# A minibinder on the surface of CbiE

The surface this binder covers is a patchwork of loops and short stretches of helix, where lysines, arginines and histidines flank a patch of leucine and aromatic side chains. It belongs to the precorrin-6y C5,15-methyltransferase (decarboxylating) subunit CbiE from Bacillota. All structures and changes in binding described here are predicted by computation, and none is measured.

The target sequence is: MSSDITLVGIGPGSPDYLLPVARREIEKAQVLVGGREALKTYALKDQDTFPITGKLEKVISYLEQVPSGKKVVVLVSGDPGFYSFLSYLKEKMPSRELKVIPGISAFQVAFARIRSSWHEASLFSLHGRRIENLVSFIEEKLREVPRVAFLTDNHLTPDEVARILLEEGFPGETPLYVLTDLTLPTEKVERMSLEEAARKKEKGNSVVVLGDV

The starting binder, with 92 residues, is: MRRRRLTKEEYYEMEDEFIQLALLVRYGELESEEDYDYMMEYTYIMRDILRRYLEEGSDSDDEGYVEVDEEFLDMLEGIEELIEYLEERRRR

Co-folded model of the target and the binder:
Amino acid sequence: MSSDITLVGIGPGSPDYLLPVARREIEKAQVLVGGREALKTYALKDQDTFPITGKLEKVISYLEQVPSGKKVVVLVSGDPGFYSFLSYLKEKMPSRELKVIPGISAFQVAFARIRSSWHEASLFSLHGRRIENLVSFIEEKLREVPRVAFLTDNHLTPDEVARILLEEGFPGETPLYVLTDLTLPTEKVERMSLEEAARKKEKGNSVVVLGDV
Amino acid sequence: MRRRRLTKEEYYEMEDEFIQLALLVRYGELESEEDYDYMMEYTYIMRDILRRYLEEGSDSDDEGYVEVDEEFLDMLEGIEELIEYLEERRRR
């Protein structure tokens, strides 16, 4: 093996949600790779840093060039198990052994804020996606489980998703939660009707929870 | 129309958004025409924002505002490569 690589989930935003084990791995790192805000927040003066940018292959080339025996930590938002750099590293560096440190997912925080059980919930992401006939998709899930939760992105925002659901026939009085900027100073936790959500412009970094809420 | 400089915070949010889109191409099954159309639409929006910022020129490096540096250009190139990939797959 050329080097050790540890992926570390850093949680949903606030440094207060960085697990002690994650902090210890970061402190041991000789090389720290991550998004620029994560590096700004967590990098130490004696570490070499490399930002993850829009050219993902540059990260792979960099990692392949790290001398054998150096400890590399790759920071990922939330938890590595949910749409993170983990799968990309496995695909691009299949012979490399990876260590994975979990982080607190935005979903975990969302359910904590609404004081609801989440082990039964169906979780998915609309980030970068538009699901044809979204009402049918959600209704199928709600036949099996009491709640669904999903991430939105900064273009198909919660108000746009709500508008789509209304247009596709979801009842306007349906209650939902829109949870924005979880753990950040600008955090919002709002319970509203679908009709109200469609009229309230929201920025991204949102979790929407529908069903028995 | 109000000319608005791109803050570092806004840029880093867009960068995180784009990285997630690029990763989705690897994991997600972008099978439906609607998935491809949406991905292209969002990617075009990001490209147009960055292209406009590049073309209008930014002032000298100001604290809190994004600088047109090597990493900015890498971001724009990555976006354009994803667009080309999506357009090519759509045709097949």

Each step makes one or two replacements in the incumbent, the best design so far.

## Along helices 1 and 2

Do the binder replacements Arg26Trp and Tyr38Gln give a stronger binder, a weaker binder or no change? Essentially no change is predicted, so the starting design remains the incumbent. In helix 1, Arg26 rests on target Tyr88, near the like charge of Lys92. Tryptophan removes that charge and spreads over target Ser87, Tyr88, Glu91 and Lys92. In helix 2, Gln38 loses the tyrosine's hydrogen bonds to target Asp153 and the Leu156 backbone, and only grazes the Gly128 to Arg130 loop. A gain may be cancelling a loss.

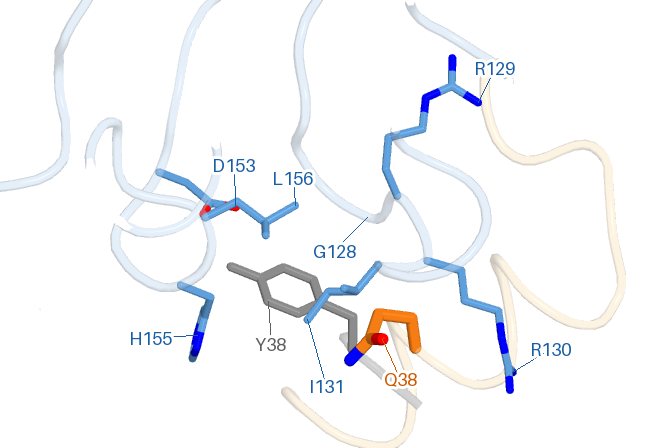
Tyr38Gln is shown near target Gly128 to Ile131, Asp153, His155 and Leu156, with the old side chain gray, the new one orange and target residues blue. Here and below, any dashes link polar atoms that lie close in one sampled model; some don't hold up in repeat predictions, and the text doesn't count them.

Is complex formation favoured or disfavoured by Tyr12Ala with Leu24Trp? Neither, by the prediction, and the pair is dropped. Alanine gives up the contact of Tyr12 with target Arg36 and Glu37. Leu24 lies against target Gly128 and Arg129, whereas the larger tryptophan meets Tyr83 and His127. The interface appears to tolerate this combined exchange.

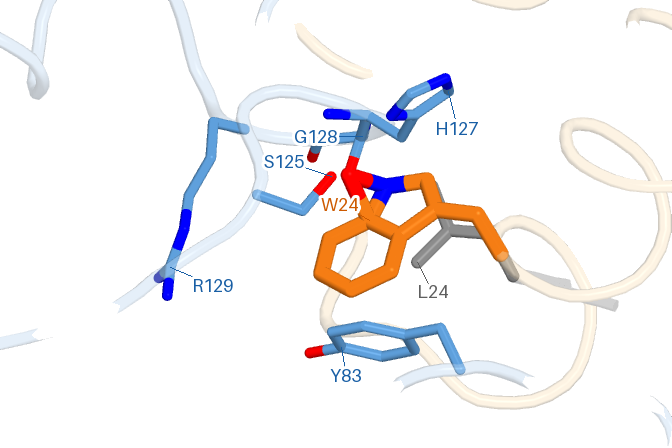
Leu24Trp is shown with target Tyr83, Ser125, His127, Gly128 and Arg129.

## Around the target's Gly54 loop

Do Ala22Tyr and Gly78Ser strengthen or weaken the complex? They strengthen it in the model, and this variant becomes the incumbent. Ala22 in helix 1 hardly reaches target Leu56, but tyrosine lies against both Leu56 and Tyr88. In helix 3, Gly78 only skims target Gly54 and Lys55, while serine makes a hydrogen bond to the Gly54 backbone, as binder Glu15 now does too. Covering nonpolar surface and pairing with exposed backbone could both help, though their shares cannot be separated.

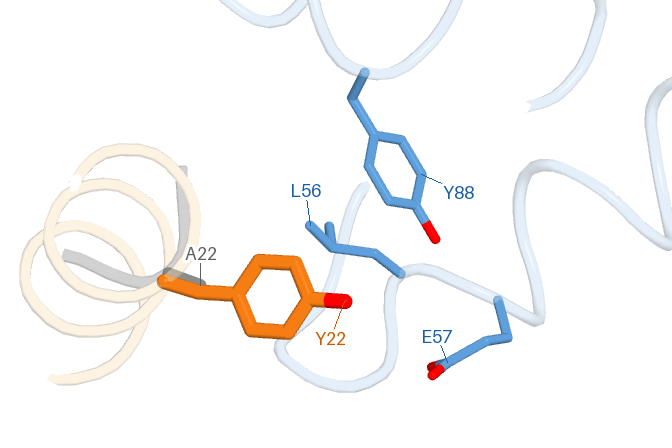
Ala22Tyr is shown with target Leu56, Glu57 and Tyr88.

Is the variant with Glu15Met and Glu70Asp going to bind worse? No, it is expected to bind about equally, and the incumbent stays. Methionine in helix 1 keeps contact with target Thr53 but loses the salt bridge to Arg36 and the hydrogen bond to Gly54. In helix 3, the shorter Asp70 loses the salt bridge to target Lys58. These polar links may be worth little overall because water competes for them.

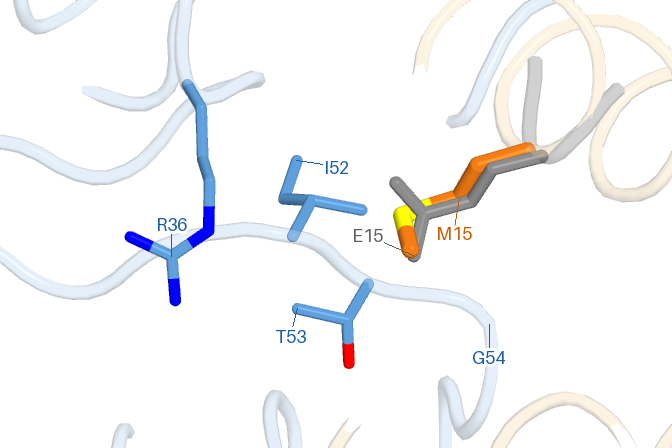
Glu15Met is shown with target Arg36, Ile52, Thr53 and Gly54.

## The binder's connecting loop and the target's His127 loop

Does Glu29Asp count as stronger, weaker or unchanged? Predicted binding is unchanged, and the replacement is not kept. Position 29 sits in the loop between binder helices 1 and 2, where neither acidic side chain holds a lasting contact with the target.

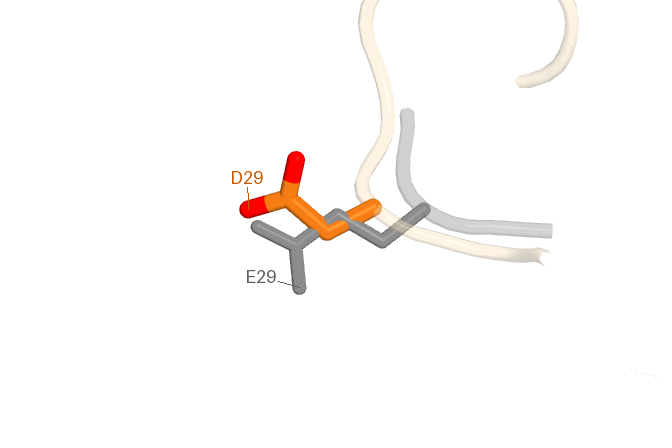
Glu29Asp is shown, with no target residue near enough to draw.

Do Gln20Glu and Tyr38Arg favour or disfavour the complex? Its computed formation is about the same, so neither is carried forward. Gln20 in helix 1 rests against target His127, which glutamate merely brushes. Arg38 touches target Ile131 in place of the tyrosine's broad contacts and hydrogen bonds. As in the first step, Tyr38 looks more replaceable than its contacts suggest, although a partner replacement could mask a loss each time.

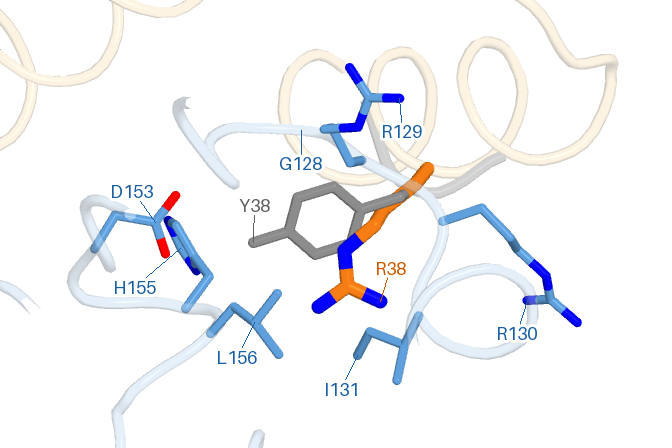
Tyr38Arg is shown with target Gly128 to Ile131, Asp153, His155 and Leu156.

## The face of helix 3

Is the complex strengthened or weakened by Glu71Arg with Ser78Tyr? It is predicted to be greatly weakened, and the incumbent stands. Binder Glu71 normally pairs with target Arg36, and Ser78 bonds to the Gly54 backbone. The variant cannot be placed reliably on the target, so its contacts are unknown. Arginine facing arginine could repel, and tyrosine may be too large for a site that accepts glycine and serine. Either or both could be responsible.

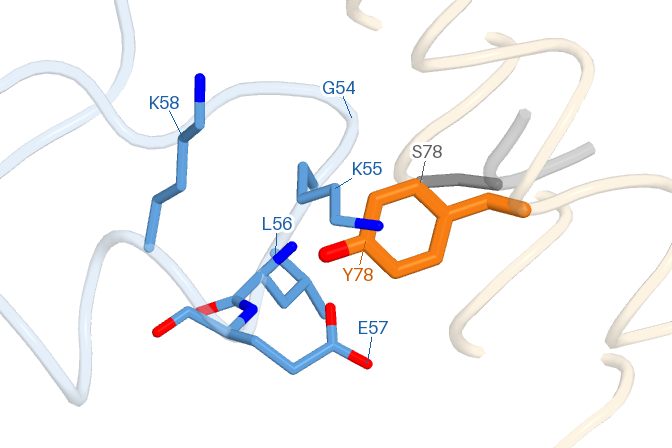
Ser78Tyr is shown with the variant overlaid on the earlier design's position, beside target Gly54 to Lys58.

## Near target His155 and Glu91

Will the Tyr42Arg variant bind the target worse? No, it is predicted to bind better, and it becomes the incumbent. Tyr42 in helix 2 lies against target Asp153 and His155. Arginine stays against His155 and adds a hydrogen bond to it. Binder Glu17 also shifts its hydrogen bond from target Asn154 to His155, while binder Tyr38 loses its bond to Asp153. The long polar side chain seems to suit this loop, perhaps helped by its positive charge near the acidic Asp153.

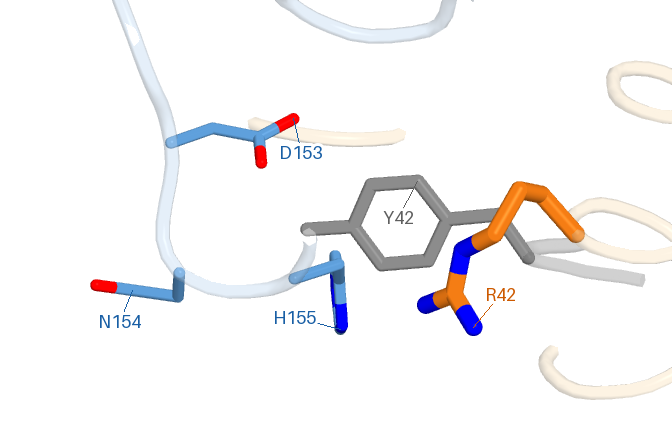
Tyr42Arg is shown with target Asp153, Asn154 and His155.

Where does Tyr27Phe with Arg42Tyr belong: stronger binder, weaker binder or no change? It is a weaker binder in the model and is set aside. Phe27 in helix 1 still covers target Ser87, Tyr88 and Glu91, but lacks the hydroxyl that bonds to Glu91. Tyr42 regains contact with target Asp153 and loses the hydrogen bond to His155. Undoing the previous step could explain the decline by itself, so the value of the Tyr27 hydroxyl remains uncertain.

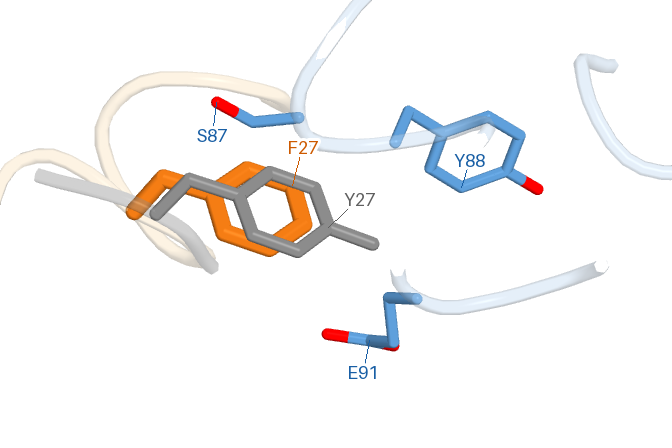
Tyr27Phe is shown with target Ser87, Tyr88 and Glu91.

## The patch around target Leu56 and its flanks

Is complex formation favoured or disfavoured by Ile19Trp? It is strongly disfavoured in the prediction, so isoleucine stays. Ile19 in helix 1 sits against target Thr53 and Leu56, whereas tryptophan reaches Ile52, Leu56 and Phe85. These nonpolar contacts do not themselves explain the loss. The bulky ring may keep the helix from seating well.

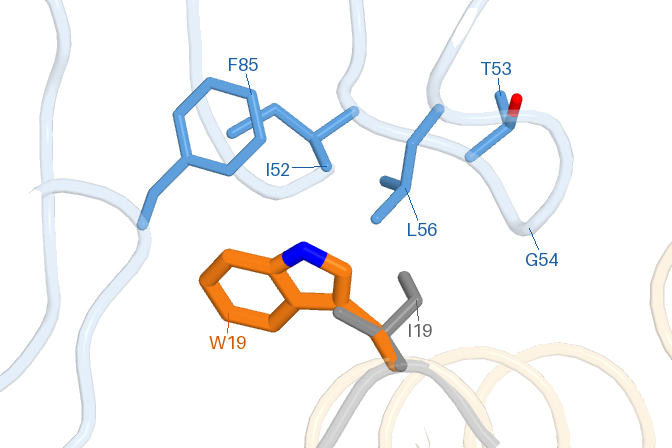
Ile19Trp is shown with target Ile52, Thr53, Gly54, Leu56 and Phe85.

Does Leu23Val strengthen or weaken the complex? It weakens the modelled complex and is dropped. One turn along from Ile19, binder Leu23 lightly touches target Leu56, Ser84, Phe85 and Tyr88, while valine grazes only Ser84. Leucine's reach into this largely nonpolar patch probably matters, and valine is also less suited to a helix.

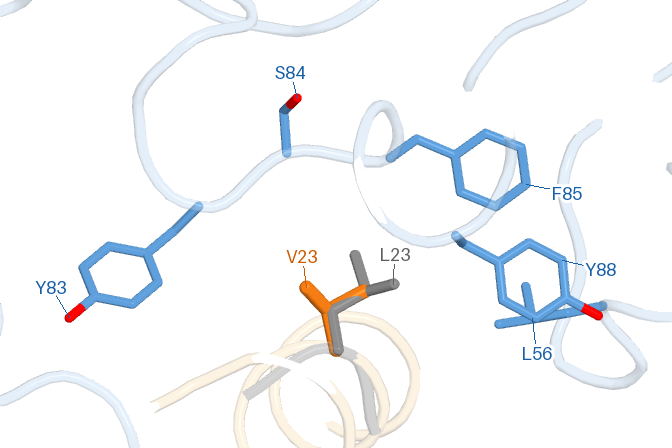
Leu23Val is shown with target Leu56, Tyr83, Ser84, Phe85 and Tyr88.

Is a variant carrying Phe18His and Glu34Ala going to bind worse? No, its computed binding is better, and it takes over as the incumbent. In helix 1, histidine keeps the phenylalanine's contact with target Gly54 and adds a hydrogen bond to its backbone. Across the interface in helix 2, alanine still touches target Glu132 but no longer brings a negative charge close to it. Binder Tyr22 also gains a hydrogen bond to target Glu57. The new bonds, relief of repulsion or both may account for the gain.

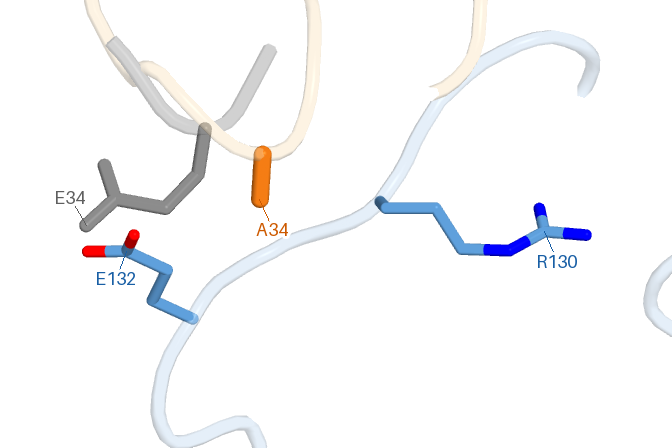
Glu34Ala is shown with target Arg130 and Glu132.

Do Leu23Glu and Ser78Ala make the binder stronger, weaker or no different? They make it far weaker by the prediction, and both are discarded. In this incumbent Leu23 rests on target Leu56 and Tyr88, but glutamate only brushes Ser84 and Phe85. Ala78 keeps contact with target Lys55 and loses the hydrogen bond to Gly54. A charge in a nonpolar patch is a likely cost, consistent with the sensitivity of position 23 to valine, but the lost serine hydroxyl may contribute.

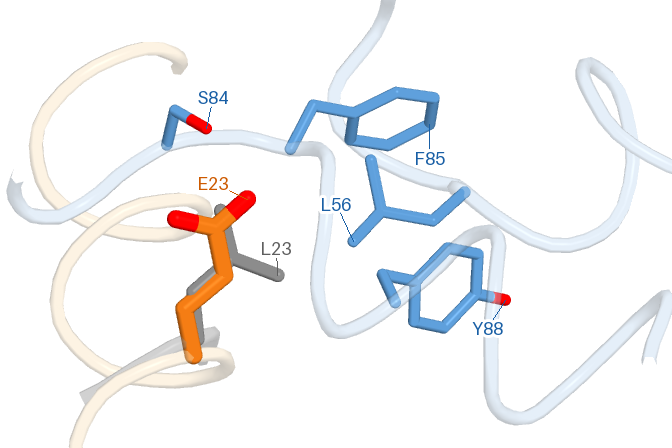
Leu23Glu is shown with target Leu56, Ser84, Phe85 and Tyr88.

## The rim near target Arg129

Is association favoured or disfavoured by Glu29Asp with Leu86Phe? Neither, as far as the model shows, and the incumbent is retained. Asp29 comes just within reach of target Arg129, where Glu29 has no lasting contact. Binder position 86, in helix 3, does not engage the target with either side chain.

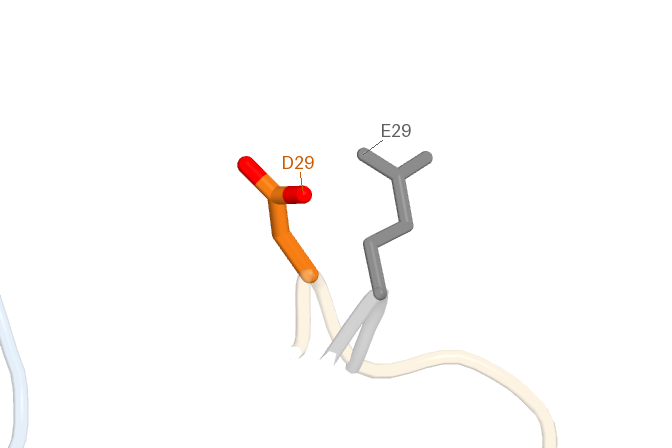
Glu29Asp, from the variant with Leu86Phe, is shown without any target residue close enough to draw.

Do Glu29Asp and Leu30Ile strengthen or weaken the complex? They are predicted to do neither and are not kept. Asp29 again grazes target Arg129, and its loop neighbour Ile30 leans on that arginine as leucine does. Binder Asp35 gains some packing there, but these conservative replacements leave the chemistry much the same.

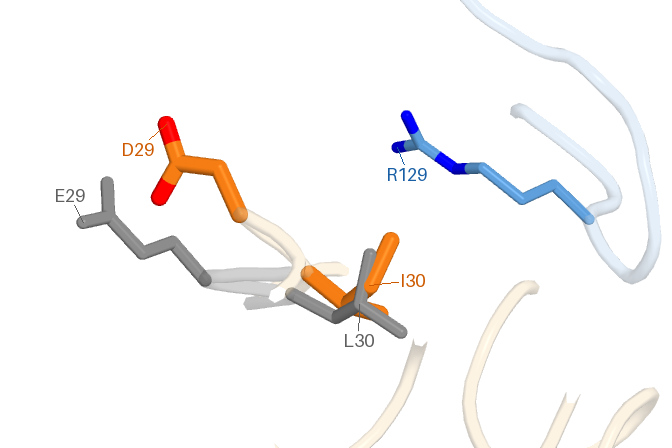
Leu30Ile and Glu29Asp are shown with target Arg129.

Will Glu29Asp with Tyr36Leu bind the target worse? No, about equal binding is expected, and the incumbent holds. Asp29 makes the same faint approach to target Arg129, and neither tyrosine nor leucine at position 36 of binder helix 2 keeps a contact with the target.

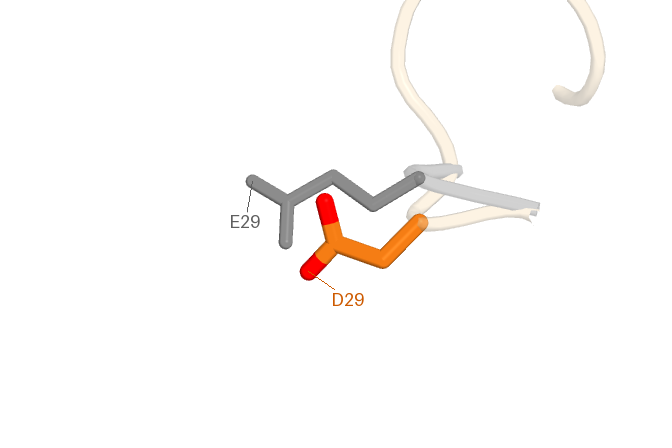
Glu29Asp, from the variant with Tyr36Leu, is shown with no target residue in drawing range.

## The whole interface

The best design overall carries Phe18His, Ala22Tyr, Glu34Ala, Tyr42Arg and Gly78Ser. It is predicted to bind far better than the starting design, and its interface is modelled with confidence.

Its sequence is: MRRRRLTKEEYYEMEDEHIQLYLLVRYGELESEADYDYMMERTYIMRDILRRYLEEGSDSDDEGYVEVDEEFLDMLESIEELIEYLEERRRR

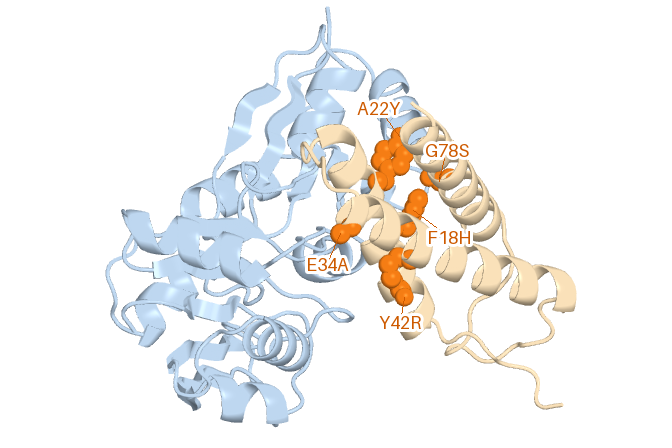
The whole final complex is shown with the target pale blue, the binder pale orange and the side chains that differ from the start as orange spheres.

What does this target want from a binder? The predictions favour a well-fitted nonpolar centre, with binder Ile19, Tyr22 and Leu23 against target Leu56, and Tyr22, Leu23 and Tyr27 against Tyr88. Around it they favour hydrogen-bonding side chains: His18 and a small Ser78 at the target's Gly54 backbone, and Arg42 at His155. They also favour a design with neutral Ala34 beside target Glu132. The evidence is most direct for Ile19, Leu23 and Arg42, each tested alone, while the gains at positions 18, 22, 34 and 78 come in pairs.

The predictions argue against tryptophan at binder position 19 and a shorter side chain at 23. From paired replacements, they also caution against a charge at 23, a large ring at 78 and a positive residue at 71 facing target Arg36. Conservative changes in the binder's connecting loop, and replacements at positions that do not reach the target, offer little predicted gain.